Side-chain changes in a minibinder against HypC/HupF

The starting design is an 85-residue minibinder that lays two helices against its target, the hydrogenase assembly chaperone HypC/HupF.

Target sequence: MCLGIPMLIEKIQDNKAVASFMNVRREIRIDVVPEVKPGDYVMVHAGMAIEILNQEEAQETLEMWKELGDENVFLR

Starting design: MREEVKKHVRMRVRAAERMPANLSDRDIRDYFRELLINLEGIYRMMGDDAALLNLVQRLRAGLESGDVPRLLRAFKEGALNFINN

Predicted starting complex, target first:
């Protein structure tokens, strides 16, 4: 599956953010989308937020991940 | 499946265009190495797809070159070909 991982931004510090996906919290870089705010969902690739998702896109992507199970380790 | 892959490739083209000038060469190579791994996996799942194979081969060659401008050009060209075919 080529879909990226949608993560919820919980807090922001400098050029990094703490984000979460399915109870896993990680530090990611936000250099590409510095306008992101806590509460936004972002698509994450290679430890970097690459696009801010609207609520509908985030929900659809999260529901897709539920159907596929959680065997991927993209967040690492 | 193929349309969803195109959507995510478009997303990565947009992200590459927005990469800040101070993003290191290593960060850029790591980004595309992860993308190469993902696309190789997708190629194995989808079966033969000439445009996807072309993108995979361009990314691999660009990463092997060690030249970030060449890598970026290879990605953009292969991605646009894949998106449009």
């Amino acid at each position: 599956m080529c879909l990226g991982i949608p993560m919820l931004i919980e807090k922001i510090q400098d050029n990094k953010a703490v984000a979460s996906f399915m109870n896993v919290r990680r530090e990611i870089r936000i250099d590409v989308v510095p306008e992101v705010k806590p509460g936004d969902y972002v698509m994450v690739h290679a430890g970097m937020a690459i696009e801010i998702l609207n609520q509908e896109e985030a929900q659809e992507t999260l529901e897709m991940w539920k159907e596929l199970g959680d065997e991927n380790v993209f967040l690492r | 499946m193929r349309e969803e892959v195109k959507k995510h490739v478009r997303m990565r083209v947009r992200a590459a265009e927005r990469m800040p000038a101070n993003l290191s060469d290593r960060d850029i190579r790591d980004y595309f190495r992860e993308l190469l791994i993902n696309l190789e996996g997708i190629y194995r799942m989808m079966g033969d797809d000439a445009a996807l194979l072309n993108l995979v081969q361009r990314l691999r060659a660009g990463l092997e070159s060690g030249d970030v401008p060449r890598l970026l050009r290879a990605f953009k060209e292969g991605a646009l070909n894949f998106i449009n075919n």

Nothing here is measured at the bench: the structures and all effects on binding are a model's predictions.

On binder helix 1, H8 rests on target L3, while M11 lies against target M43, I50 and E51. Binder R12 hydrogen-bonds to target H45, A15 meets target I50, and R14 forms a salt bridge with target E51. On helix 2, binder D27 pairs with target R29, Y31 covers target H45 and I50, and I42 reaches target M1.

1. The change N38D, on binder helix 2, is predicted to be helpful. The asparagine only grazes target H45, whereas the aspartate hydrogen-bonds to it. A carboxylate is a good acceptor for a histidine NH, which may explain the gain, although nearby contacts also shift and binder R12 loses its own bond to that histidine. D38 is carried forward.

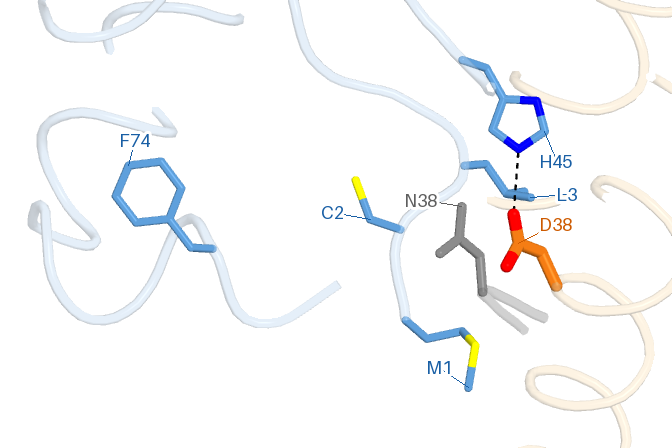
N38D is shown with the old side chain in gray, the new one in orange, and target residues including L3 and H45 in blue. Only one of the repeated predictions is pictured each time, with dashes for its possible hydrogen bonds; the text follows the consensus of the predictions, so the two can differ.

2. With H8D and N22V together on helix 1, predicted binding is unchanged. Binder position 8 keeps target L3 but lets go of M43, while valine at 22 adds target V32 to the existing contact with D31. A loss and a gain may cancel, or both may matter little. The pair is not kept.

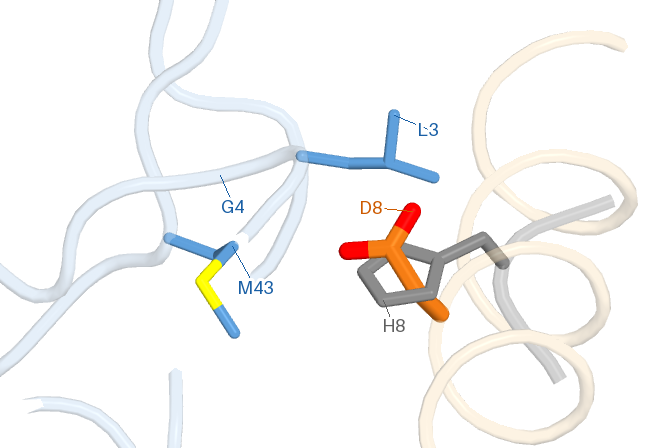
H8D is shown beside target L3, G4 and M43.

3. I42L, on helix 2, is predicted to be harmless. Isoleucine touches target M1 and L3, and leucine retains only L3. Binder M45 also parts from target M1, which suggests that packing on the tip of the target chain contributes little. The best design so far keeps I42.

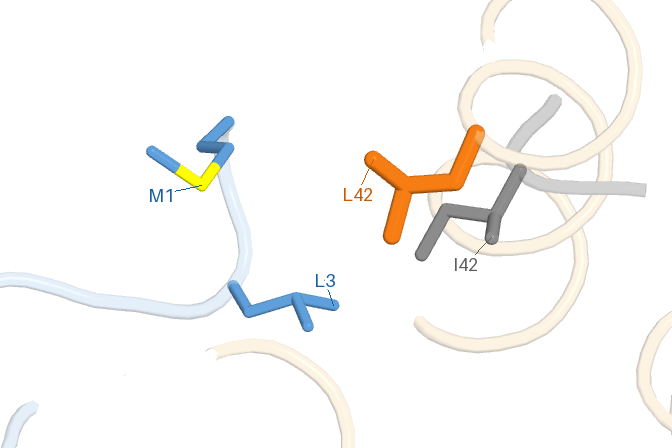
I42L is shown with target M1 and L3.

4. M11K makes the design far less likely to bind, by the model. In the best design so far, this helix 1 methionine leans on M43 in a target strand. The lysine variant cannot be placed reliably on the target, so there are no new contacts to explain the drop. M11 stays.

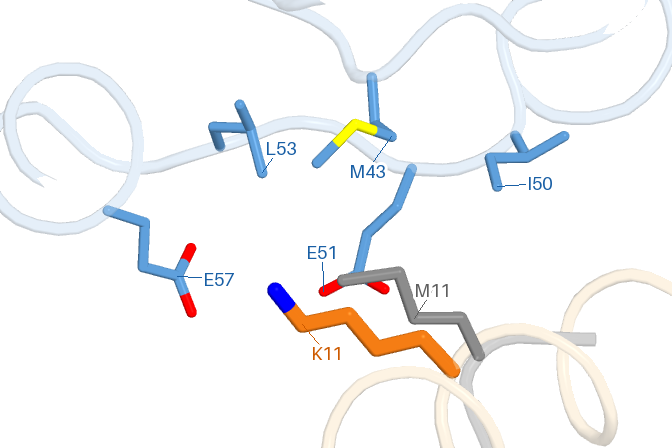
M11K is shown among target M43, I50, E51, L53 and E57.

5. When R12H and N22V are made together, predicted affinity increases. Like the arginine, binder H12 hydrogen-bonds to the backbone of target L3 and lies against L3, H45 and I50. Binder V22 again adds a nonpolar contact with target V32. On helix 2, binder Y31 trades its hydrogen bond with target H45 for one involving backbone, and binder L35 gains a similar bond. The benefit cannot be assigned to either change alone, and both are carried forward.

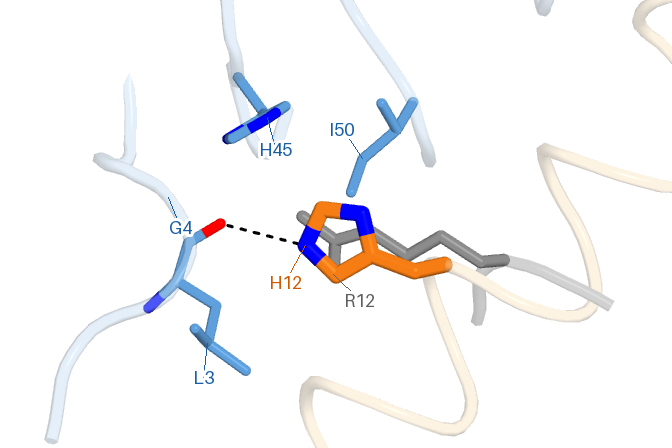
R12H is shown with target L3, G4, H45 and I50.

6. I42A leaves predicted binding about the same. Alanine is too short to hold the isoleucine's contacts with target M1 and L3, but binder V5 and D38 now touch that leucine. A large side chain at 42 seems dispensable, perhaps because other residues compensate. The change is not adopted.

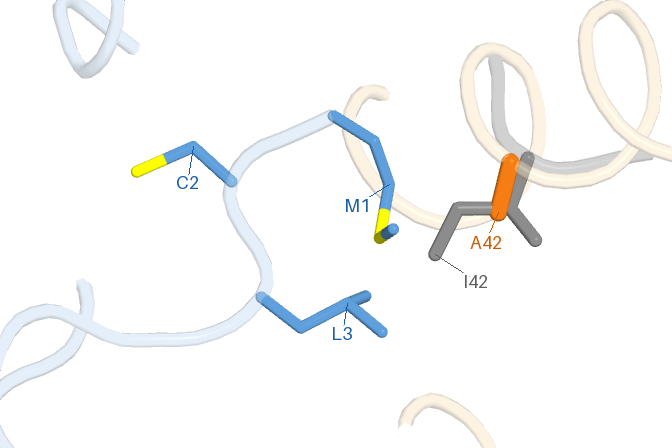
I42A is shown near target M1, C2 and L3.

7. The pair L23F and L35F is predicted to be harmful. In the binder loop, F23 keeps the leucine's contacts with target D31, V32 and M48 and adds R29. On helix 2, F35 meets target L3 and H45 as before. Elsewhere, the salt bridge from binder R18 to target E35 is lost. The larger rings may disturb how the binder sits, though this trial cannot separate their effects. Both leucines stay.

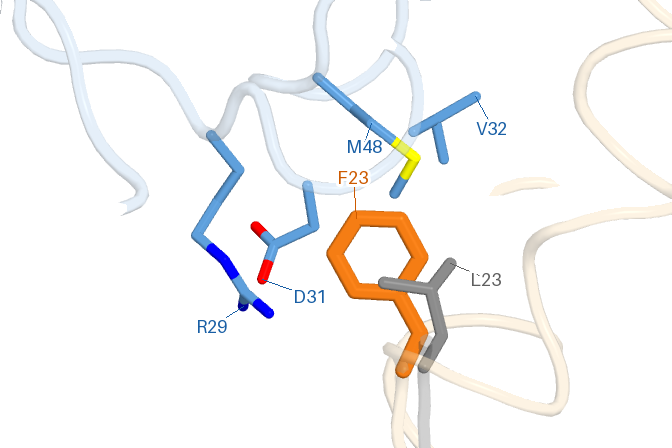
L23F is shown against target R29, D31, V32 and M48.

8. Predicted affinity holds steady with M11R. Methionine here contacts target M43, E51 and L53, while arginine keeps M43 and forms a salt bridge with E51, apparently an even trade of packing for charge pairing. Positive charge alone is therefore unlikely to explain the lysine result in trial 4. The best design so far is unchanged.

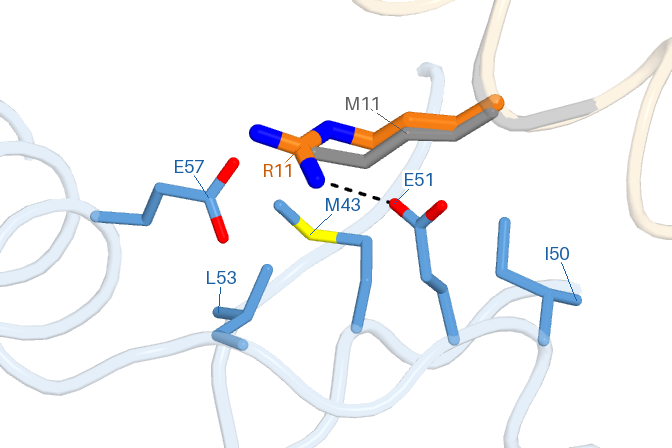
M11R is shown with target M43, I50, E51, L53 and E57.

9. Predicted binding is improved by H8L. Both side chains lie against target L3 and M43, so the partners are the same and the chemistry differs. Leucine probably suits these nonpolar neighbors better than a polar imidazole, which costs more to remove from water. Binder M45 also picks up target M1. L8 is carried forward.

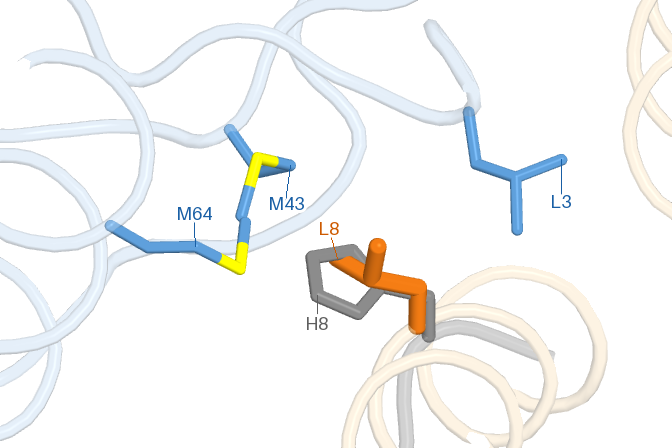
H8L is shown beside target L3, M43 and M64.

10. K7N, on helix 1, is predicted to be harmless. The lysine only brushes target E60, and the asparagine has no lasting partner, so there seems to be little to lose at this edge of the interface. K7 is retained.

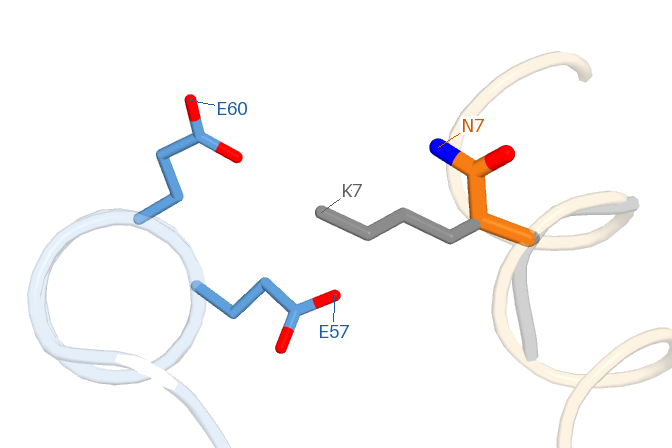
K7N is shown with target E57 and E60.

11. Combining V5M and M45K leaves the design about as likely to bind, by the model. Either residue at binder position 5 scarcely reaches target L3, and lysine at 45 gives up the methionine's contact with target M1. As in trials 3 and 6, losing a contact there appears cheap. Neither change is kept.

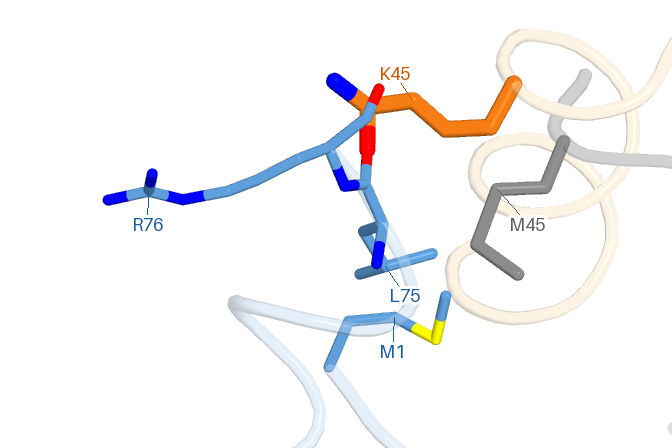
M45K is shown near target M1, L75 and R76.

12. After H12T, predicted binding is unchanged. Threonine loses the histidine's bond to the backbone of target L3 and its packing on H45, and only skims I50. Meanwhile, binder D38 regains a hydrogen bond to target H45 and binder Y31 rearranges its own, so helix 2 may make up the loss. H12 stays.

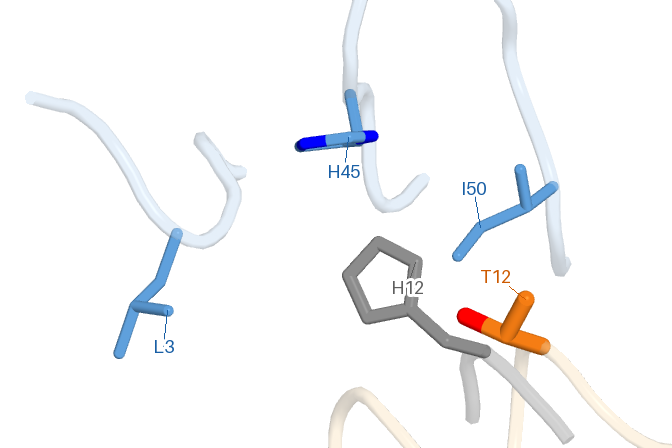
H12T is shown with target L3, H45 and I50.

13. Together, M11R and Y31F are predicted to be helpful. Binder R11 keeps the methionine's packing on target M43 and E51, loses L53, and forms salt bridges with E51 and E57. Binder F31 lacks the tyrosine's backbone hydrogen bond with target H45 but extends its packing from H45 and I50 to A46 and M48, a largely nonpolar patch suited to a ring without a hydroxyl. Binder H12 and D38 both gain hydrogen bonds to target H45. The neutral result for M11R in trial 8 points toward Y31F or the combination, but that design lacks L8, so the credit is uncertain. Both changes are carried forward.

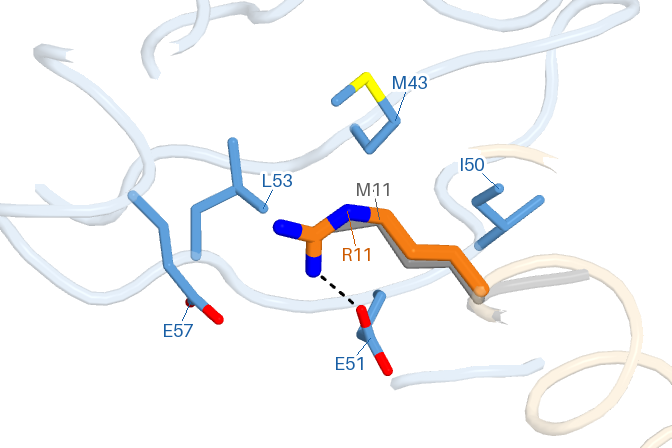
M11R is shown among target residues including M43, E51 and E57.

14. Predicted affinity decreases with D38V and I42M. Methionine at 42 preserves the contacts with target M1 and L3. Valine at 38 touches target C2 and L3 but cannot replace the aspartate's hydrogen bond to H45, and binder H12 also loses hold of that histidine. Since position 42 tolerates other changes, the lost polar contacts are the likelier cause, though D38V is not tested alone. The pair is dropped.

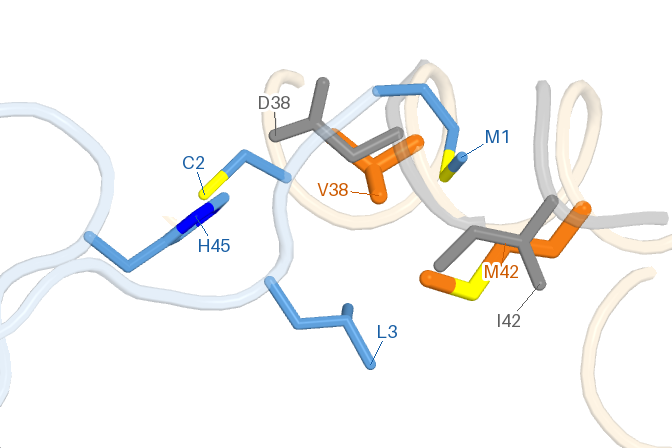
D38V and I42M are shown with target M1, C2, L3 and H45.

15. With H12Y and V22R, predicted binding is greatly reduced. Binder Y12 still bonds to target H45 but no longer touches L3, while R22 meets target D31 and V32 as valine does. Binder L35 comes away from target H45, and binder L39 from target L3. Tyrosine's long, rigid side chain may displace helix 2, or arginine may fit poorly beside target V32. The trial cannot distinguish these explanations, and neither change is kept.

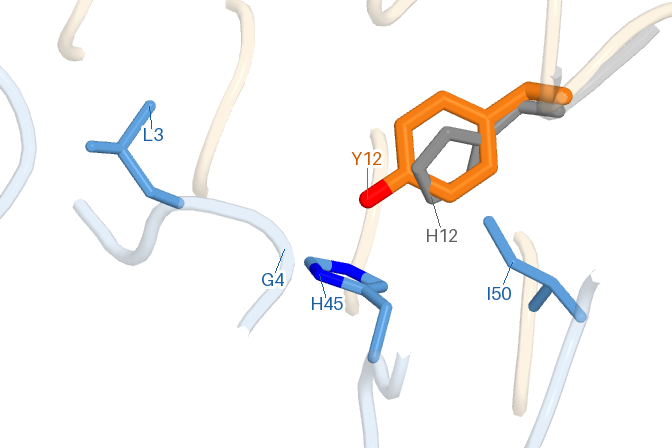
H12Y is shown beside target L3, G4, H45 and I50.

16. L23F on its own is predicted to be very harmful. Both leucine and phenylalanine contact target D31, V32 and M48, so the contacts do not explain the drop. Read alongside trial 7, the result suggests that this site accommodates a branched aliphatic side chain better than a broad, flat ring. L23 stays.

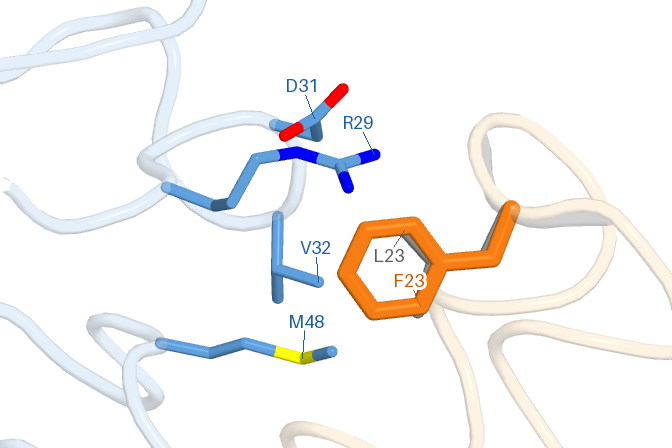
L23F is shown with target R29, D31, V32 and M48.

17. E4F with H12D makes the design much less likely to bind, by the model. Binder F4 keeps the glutamate's contact with target M64 and adds T61. Binder D12 holds on to target H45 but loses L3 and I50, while binder L23 slips off target V32 and binder L39 off target L3. Threonine at 12 sheds packing without penalty, so a negative charge among nonpolar neighbors is a more plausible cause than lost packing, although E4F may also contribute. Both changes are discarded.

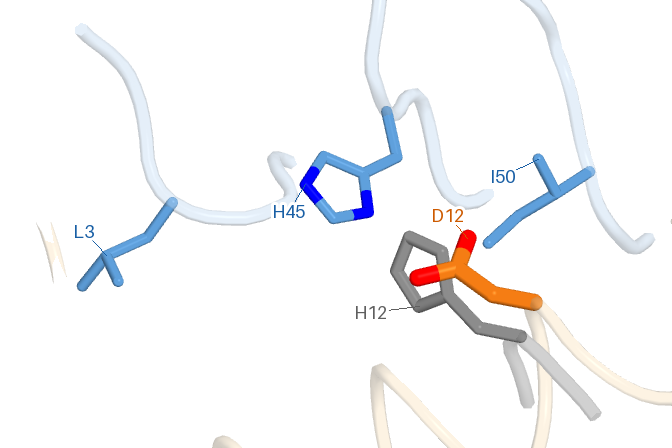
H12D is shown with target L3, H45 and I50.

The best design overall comes from trial 13 and carries H8L, M11R, R12H, N22V, Y31F and N38D. Its predicted binding is greatly improved over the start, and its interface is modelled with confidence.

Final design: MREEVKKLVRRHVRAAERMPAVLSDRDIRDFFRELLIDLEGIYRMMGDDAALLNLVQRLRAGLESGDVPRLLRAFKEGALNFINN

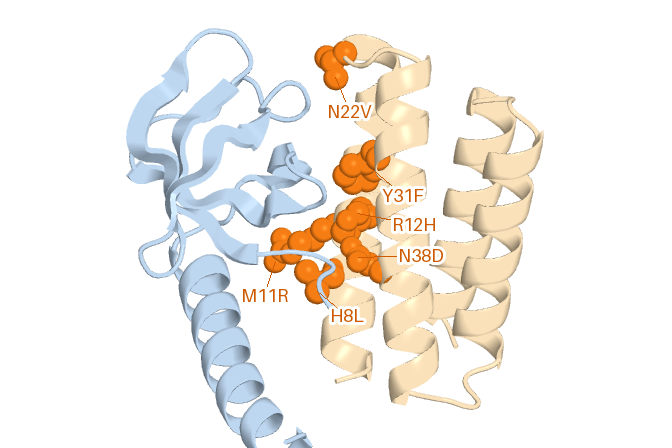
The final complex is shown with the target in pale blue, the binder in pale orange, and side chains that differ from the start as orange spheres.

Against this target, the predictions favor hydrogen bonds to target H45 surrounded by nonpolar packing. Binder D38 and H12 supply those bonds, although threonine at 12 is tolerated in the design where it is tried. The favored packing comes from leucine at 8 against target L3 and M43, leucine at 23 against target V32 and M48, valine at 22 beside target V32, and phenylalanine at 31 over target A46, M48 and I50. Support for H12, V22 and F31 over the starting residues comes only from paired changes. Around this core, binder arginines 11, 14 and 18 meet target glutamates and binder D27 meets target R29, though of these positions only 11 is varied.

The predictions argue against phenylalanine at binder position 23 and against lysine at 11, where methionine and arginine both fit. With less certainty, because the changes come in pairs, they also disfavor tyrosine or aspartate at 12 and valine at 38. Binder positions 5, 7, 42 and 45 accept the substitutions in the neutral trials and appear to offer the most freedom.